User: The target is a bacterial DUF2513 domain-containing protein: MKRDMNLIRHLLAYVEEQPAGSIVQQVTVPDGTDGPTVGEHIDLMIERRLIEGDVVDVNAPAFVIQRLTWEGHDFLQAVQNDTVWQKILGKAKDLGGSMTLEIAKELGKKYLMEIAGV
The starting nanobody, numbered sequentially, is: QVQLVESGGGLVQAGGSLRLSCAASESLSDIIFVGWFRQAPGPEREFVATIVLSGGKTYYRNSVKGRFTISRDNAKNTVYLQMNNMKPEDTAVYYCAAGKKGETFIELNDGYWGQGTQVTVSS

Folding the sequences together gives this model.
Amino acid sequence: MKRDMNLIRHLLAYVEEQPAGSIVQQVTVPDGTDGPTVGEHIDLMIERRLIEGDVVDVNAPAFVIQRLTWEGHDFLQAVQNDTVWQKILGKAKDLGGSMTLEIAKELGKKYLMEIAGV
Amino acid sequence: QVQLVESGGGLVQAGGSLRLSCAASESLSDIIFVGWFRQAPGPEREFVATIVLSGGKTYYRNSVKGRFTISRDNAKNTVYLQMNNMKPEDTAVYYCAAGKKGETFIELNDGYWGQGTQVTVSS
């Protein structure tokens, strides 16, 4: 299963929208996204410390998300602008479809500065 | 196919206690977790507590930690929510919900849900 960067960005944004102190066990997902894909992405996001939580069953899925981490907030802030995000995805395609979270974050900062005229 | 029946709701004064029960129509061995959610007048149900049945790990909404305890009785196919030191902001309809093995519990309409039990905390 390939990492879906659109799904990761969506899930981070969804969690950010929740009130402080919320525990997330259910999320909105893009149409056509299956349960195991959601569960595996949440597990990867925990592994990369973008969120704090646990995956109880990756296939259902069954999970608990307690909050975004500092790193999760920083990443989301760099990539949440839709124009910036489309540029990042375009660059990823030019590079053969793979990109690390660190490179995506740095490109997000770069493209935000370009749009702002700085 | 899992039917869930909540009981134990009612009126309590602030600082008081109530114990909610969620009786399942199937063995808890087929269930991944049982959770409690609540809805006051307003937009959406909020998470209260969950117990993961394969190891008994529990999770709580921060505002209820130290006051609420979720537990289970496998012989009775029942999960309990003990609510102590209750506050007026705990007033809501409380729902239990279950995620069954092999079935999706991603979105708000997924899983099995009880009919709800009213809890009212007076000042």

Model: Every structure and ranking here comes from prediction, with no affinity measured.

User: What does I32L+F33L+I106D do to the nanobody? In CDR1, Ile32 touches target Asp57 and Ala62, and Phe33 touches Ala62. In CDR3, Ile106 contacts target Val27 and Pro61, with a backbone hydrogen bond to Val27.

Model: It ranks lower, so the start remains the template. Leu32 adds target Val56, but Leu33 only grazes the surface and Asp106 holds no steady contact. A charge probably suits that nonpolar patch poorly.

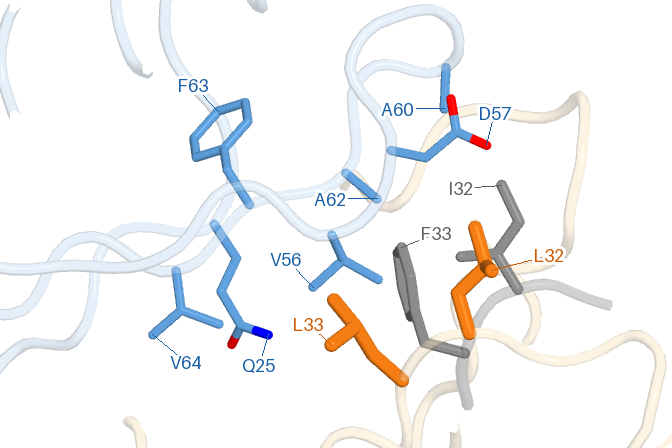
I32L+F33L near target Val56, Asp57 and Ala62, with old side chains gray, new ones orange and target residues blue. Dashes in these pictures mark polar contacts in a single prediction; the discussion ignores those that don't recur across predictions.

User: And E103L+T104S, at two CDR3 residues that just brush target Ala60?

Model: Predicted affinity decreases, and no reliable pose emerges. Such faint original contacts don't explain why.

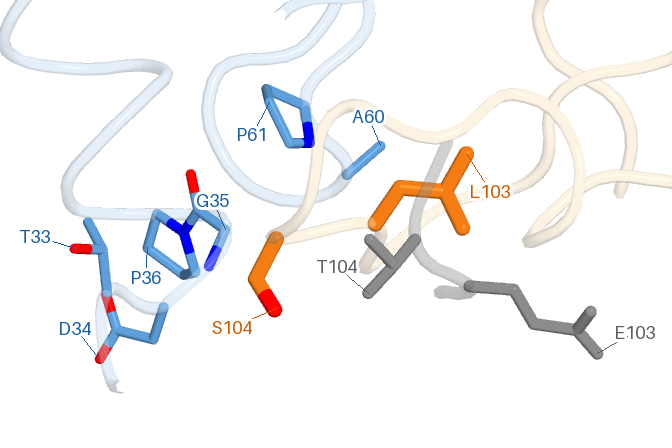
E103L+T104S overlaid on the template's pose, near target Ala60 and Pro61.

User: What about Y59F+L108I? In CDR2, Tyr59 hydrogen-bonds to target Asp54 and touches Val64; CDR3's Leu108 rests against target Gln26.

Model: This variant ranks lower, with an uncertain pose. Phenylalanine lacks the hydroxyl that can bond to Asp54, a plausible cost, though Ile108 may contribute.

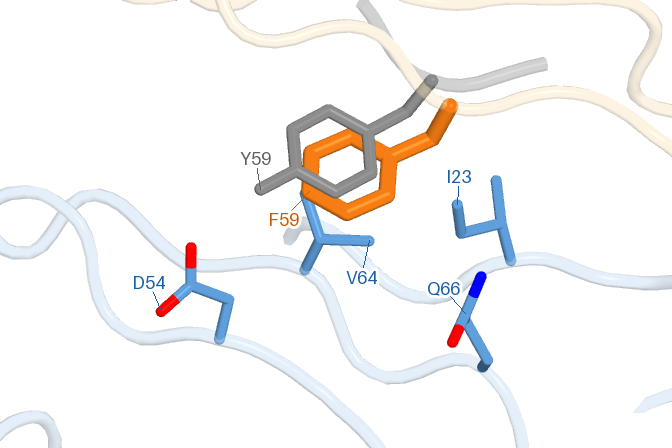
Y59F beside target Asp54 and Val64.

User: Next is I32L+I106L, replacing the isoleucines that touch target Asp57 and Ala62, and Val27 and Pro61, respectively.

Model: The pair is predicted to strengthen binding and becomes the template. Leu32 contacts Asp57, while Leu106 keeps the Val27 backbone bond and meets target Val29, Val38 and Pro61. Phe33 gains target Gln25, and Phe105 a backbone bond to target Ala60. Leucine's shape may fit the nonpolar patch at 106 better, but neither swap is isolated.

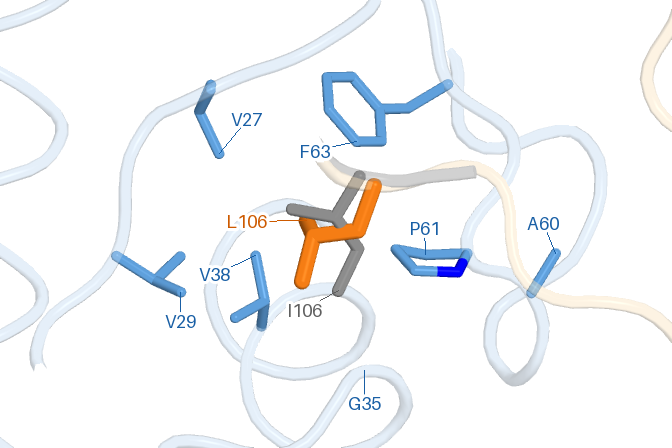
I106L among target Val27, Val29, Val38 and Pro61.

User: How does F105S+E107G fare? Phe105 touches target Gln26 and backbone-bonds to Ala60; Glu107 has a backbone hydrogen bond with Gln26 and touches Val29.

Model: It ranks much lower. Ser105 retains only the Ala60 bond, and Gly107 hardly reaches Gln26. Framework residues Phe47 and Asn62 lose their Gln25 contact and Gly21 bond with the target. Smaller side chains probably leave CDR3 less supported.

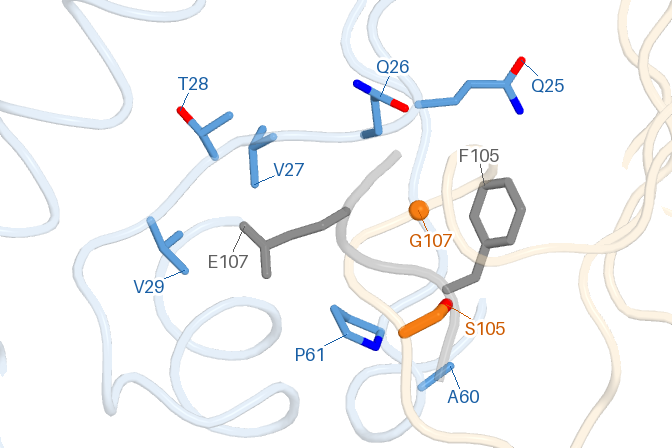
F105S+E107G near target Gln26, Val29 and Ala60.

User: And G99L+E103D+N109E in CDR3? Gly99 and Asn109 have no steady partner, and Glu103 skims target Ala60.

Model: Predicted affinity decreases sharply. None of the new residues makes firm contact, Leu32 loses target Asp57, and the same two framework interactions disappear. Bulk at 99 might distort the loop.

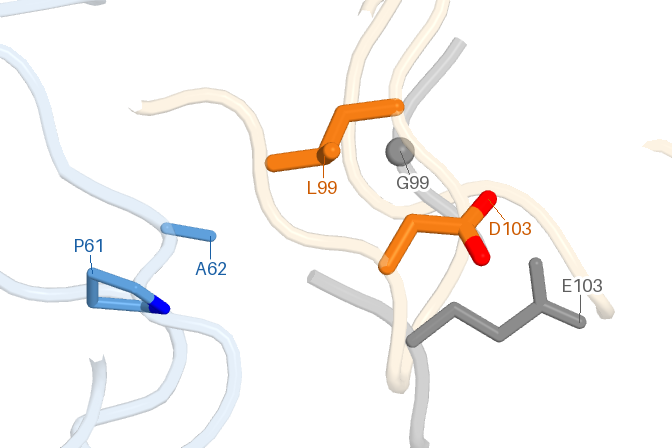
G99L+E103D near target Pro61 and Ala62.

User: What if the swaps are G99L+F105S, changing that free glycine and the phenylalanine against target Gln26?

Model: They are predicted to weaken binding. Leu99 reaches target Ala62 and Ser105 keeps the Ala60 bond, but Leu106 loses target Val29 and both framework interactions go again. One new contact apparently cannot offset these losses.

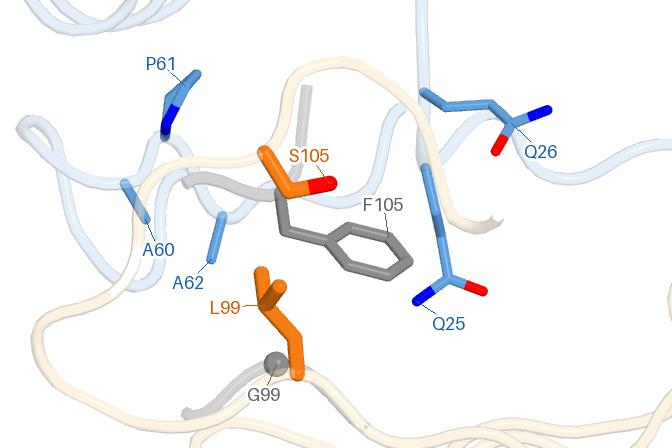
G99L+F105S near target Gln26, Ala60 and Ala62.

User: Consider L106S+E107Y+D110T. Leu106 occupies the target's nonpolar patch, Glu107 engages Gln26 and Val29, and Asp110 grazes Gln26.

Model: The variant ranks far lower and cannot be placed reliably. Serine, small and polar, would probably leave that patch uncovered.

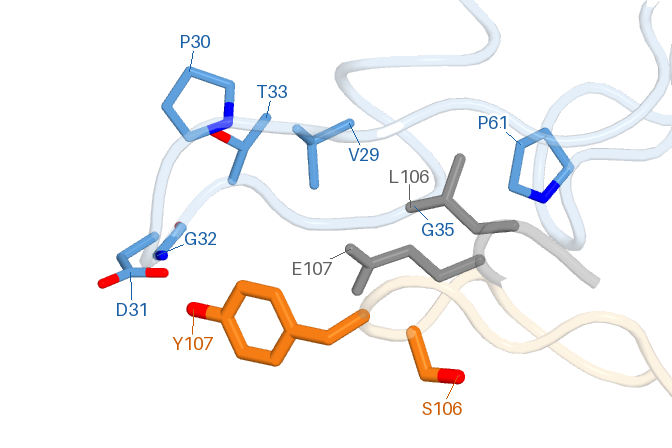
L106S+E107Y overlaid on the template's pose, near target Val29 and Pro61.

User: How about F33K+L106D+L108Y? Phe33 lies against target Gln25 and Ala62, Leu106 against the valines and Pro61, and Leu108 now only brushes Gln26.

Model: Predicted affinity decreases steeply, leaving no dependable pose. Two hydrophobic contacts are handed to charged residues, which are likely costly to bury.

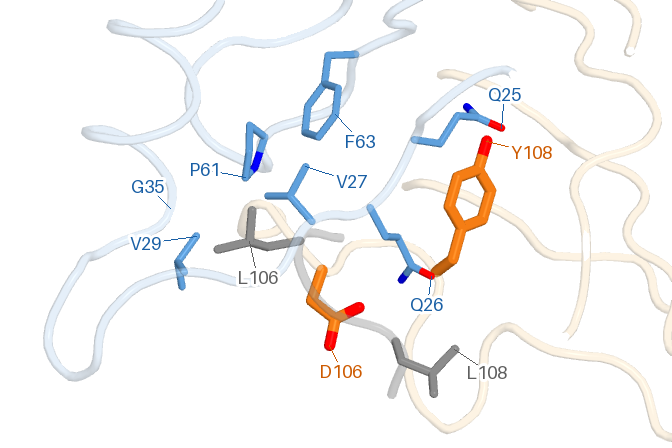
L106D+L108Y overlaid on the template's pose, near target Gln26, Val29 and Pro61.

User: And F33W+T104G+L108I? Phe33 meets target Gln25 and Ala62; Thr104 and Leu108 lightly touch Ala60 and Gln26, respectively.

Model: This ranks well below the template, with its placement unresolved. Tryptophan could crowd the interface, or glycine could loosen CDR3.

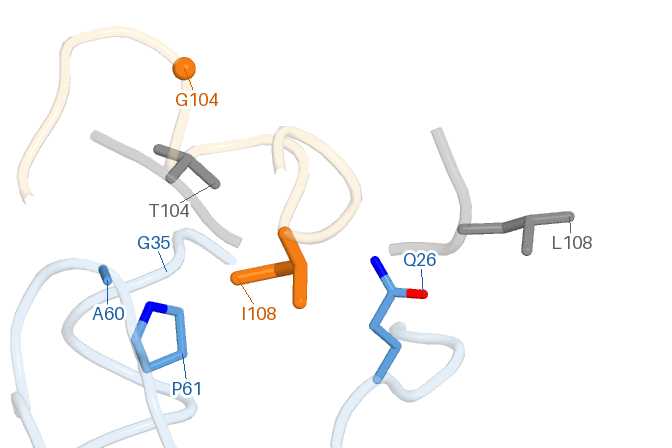
T104G+L108I overlaid on the template's pose, near target Gln26 and Ala60.

User: What of L32V+Y59W+F105I? On the target, Leu32 touches Asp57, Tyr59 engages Asp54 and Val64, and Phe105 engages Gln26 and Ala60.

Model: It is predicted to weaken binding greatly, and the pose is uncertain. Like phenylalanine, tryptophan lacks tyrosine's hydroxyl, though any of the three swaps could be responsible.

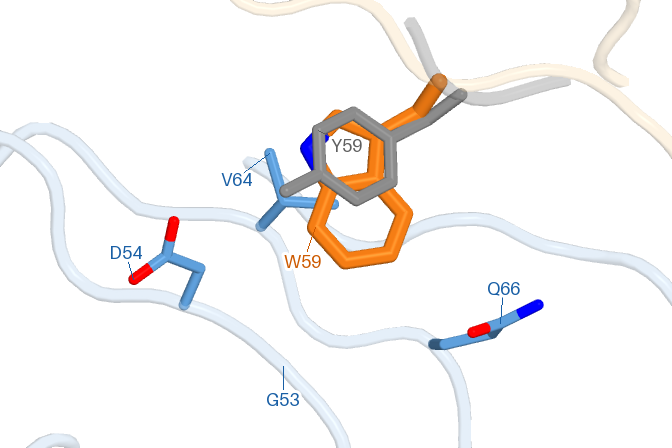
Y59W beside target Asp54, Val64 and Gln66.

User: Then L32F+F33W+L108Y? The old residues touch target Asp57, Gln25 and Ala62, and, faintly, Gln26, respectively.

Model: The variant ranks much lower and finds no convincing pose. All three side chains grow, so crowding is a reasonable guess.

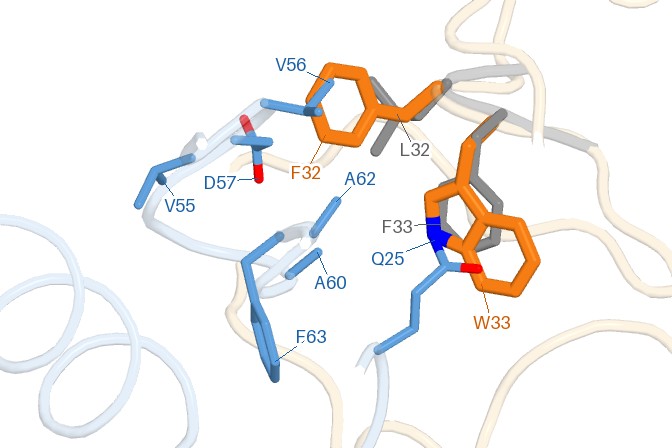
L32F+F33W overlaid on the template's pose, near target Gln25, Asp57 and Ala62.

User: What does F33L+V52I+E103D do? Phe33 touches target Gln25 and Ala62, CDR2's Val52 touches Val56, and Glu103 skims Ala60.

Model: Predicted affinity increases, making this the template. Leu33 keeps Ala62, Ile52 keeps Val56, and Asp103 still skims Ala60. Glu107 gains contact with target Thr28 and a hydrogen bond to Val29's backbone. The aliphatic swaps may improve the fit, but credit is shared: F33L and E103D each also occur in a lower-ranked variant.

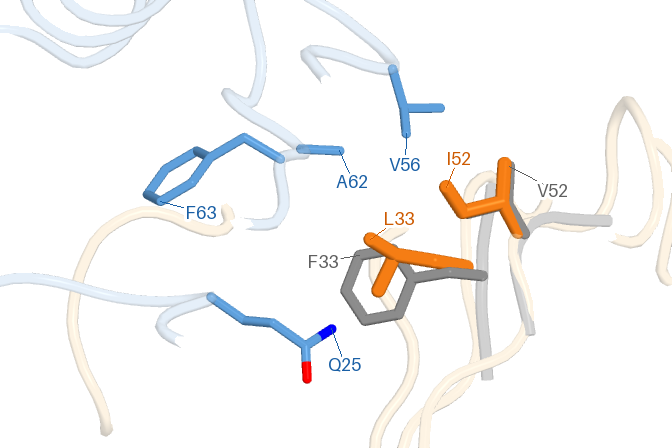
F33L+V52I near target Val56 and Ala62.

User: And L106F+D110L? Leu106 sits against target Val29, Val38 and Pro61, and Asp110 now has a backbone hydrogen bond with Gln26.

Model: It ranks far lower, without a trustworthy pose. Phenylalanine may be too bulky for the patch, or losing aspartate may unsettle the loop.

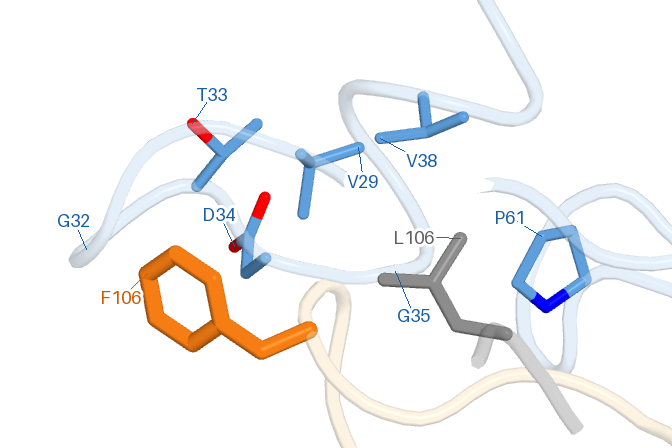
L106F overlaid on the template's pose, near target Val29, Val38 and Pro61.

User: What about E107G+D110E? Both old residues hydrogen-bond with target Gln26, and Glu107 also engages Thr28 and Val29.

Model: Predicted affinity decreases markedly. Both replacements make only glancing contact. Leu108 gains a backbone bond to target Gln25, but Leu106 loses its Val27 bond and Leu33 loses Ala62. CDR3 appears to slip along the target, perhaps because glycine adds flexibility.

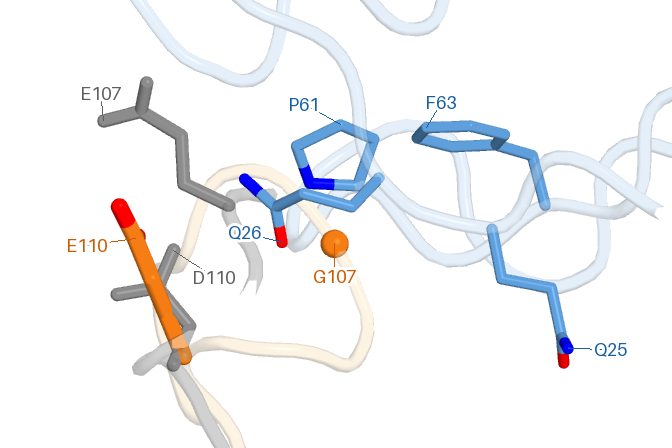
E107G+D110E near target Gln25 and Gln26, with the template overlaid on the new pose.

User: And N109E+D110E? Asn109 has no steady partner, while Asp110 bonds with target Gln26.

Model: These swaps are predicted to weaken binding substantially. Neither glutamate holds the target. Leu33 loses target Ala62, Phe47 loses Gln25, and Phe105 loses its Ala60 bond. Since D110E preserves charge, length may matter there, as may the added charge at 109.

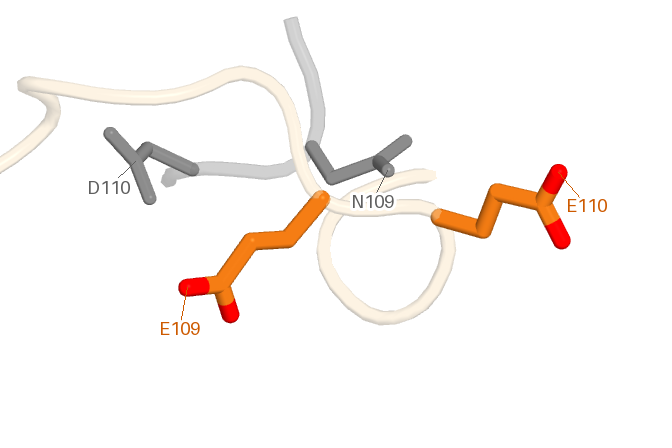
N109E+D110E, with the template overlaid on the new pose and no target residue close enough to draw.

User: How does L33F+Y59K+L108Y fare? On the target, Leu33 touches Ala62, Tyr59 bonds to Asp54 and touches Val64 and Gln66, and Leu108 grazes Gln26.

Model: It ranks much lower, with no reliable placement. Lysine could pair with Asp54 but gives up the ring against Val64. Tyr108 is also suspect, appearing only in variants that rank far lower.

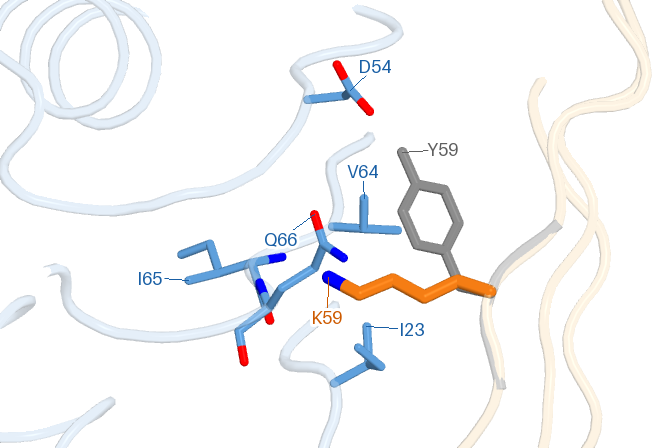
Y59K overlaid on the template's pose, near target Asp54, Val64 and Gln66.

User: Which design is best overall, and what does this target want?

Model: The template carrying I32L+F33L+V52I+E103D+I106L ranks far higher than the start, with a moderately confident predicted interface: QVQLVESGGGLVQAGGSLRLSCAASESLSDILLVGWFRQAPGPEREFVATIILSGGKTYYRNSVKGRFTISRDNAKNTVYLQMNNMKPEDTAVYYCAAGKKGDTFLELNDGYWGQGTQVTVSS

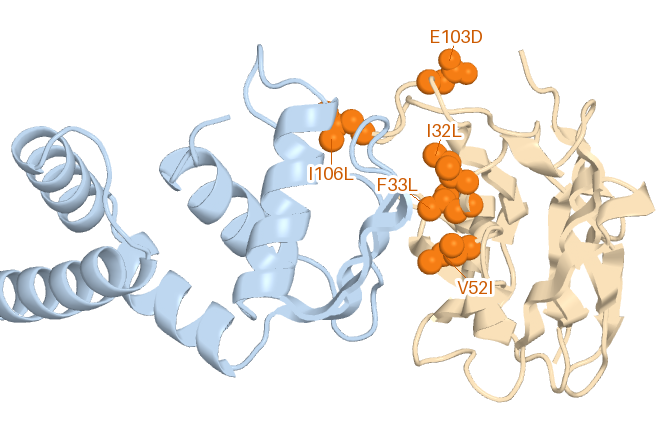
The whole final complex, target pale blue and nanobody pale orange, with side chains that differ from the start as orange spheres.

The predictions favor medium aliphatic side chains: Leu106 against target Val29, Val38 and Pro61, and Leu32, Leu33 and Ile52 around target Val56 and Ala62. They also favor keeping Phe105, Glu107 and Asp110, which join Leu106 in hydrogen-bonding to target Gln26, Val27, Val29 and Ala60, largely through backbone atoms.

Tyr59 supplies a ring against target Val64 and a hydrogen bond to Asp54, which also forms a salt bridge with the nanobody's Lys57. Its Phe47, Thr50 and Asn62, never swapped, cover target Gly21, Ile23 and Gln25.

The predictions disfavor polar or aromatic residues at 106, tryptophan or lysine at 33, leucine at 99, glycine at 107, and the replacements tried at 59, 105 and 108–110. Because every variant combines swaps, these single-position preferences remain inferences.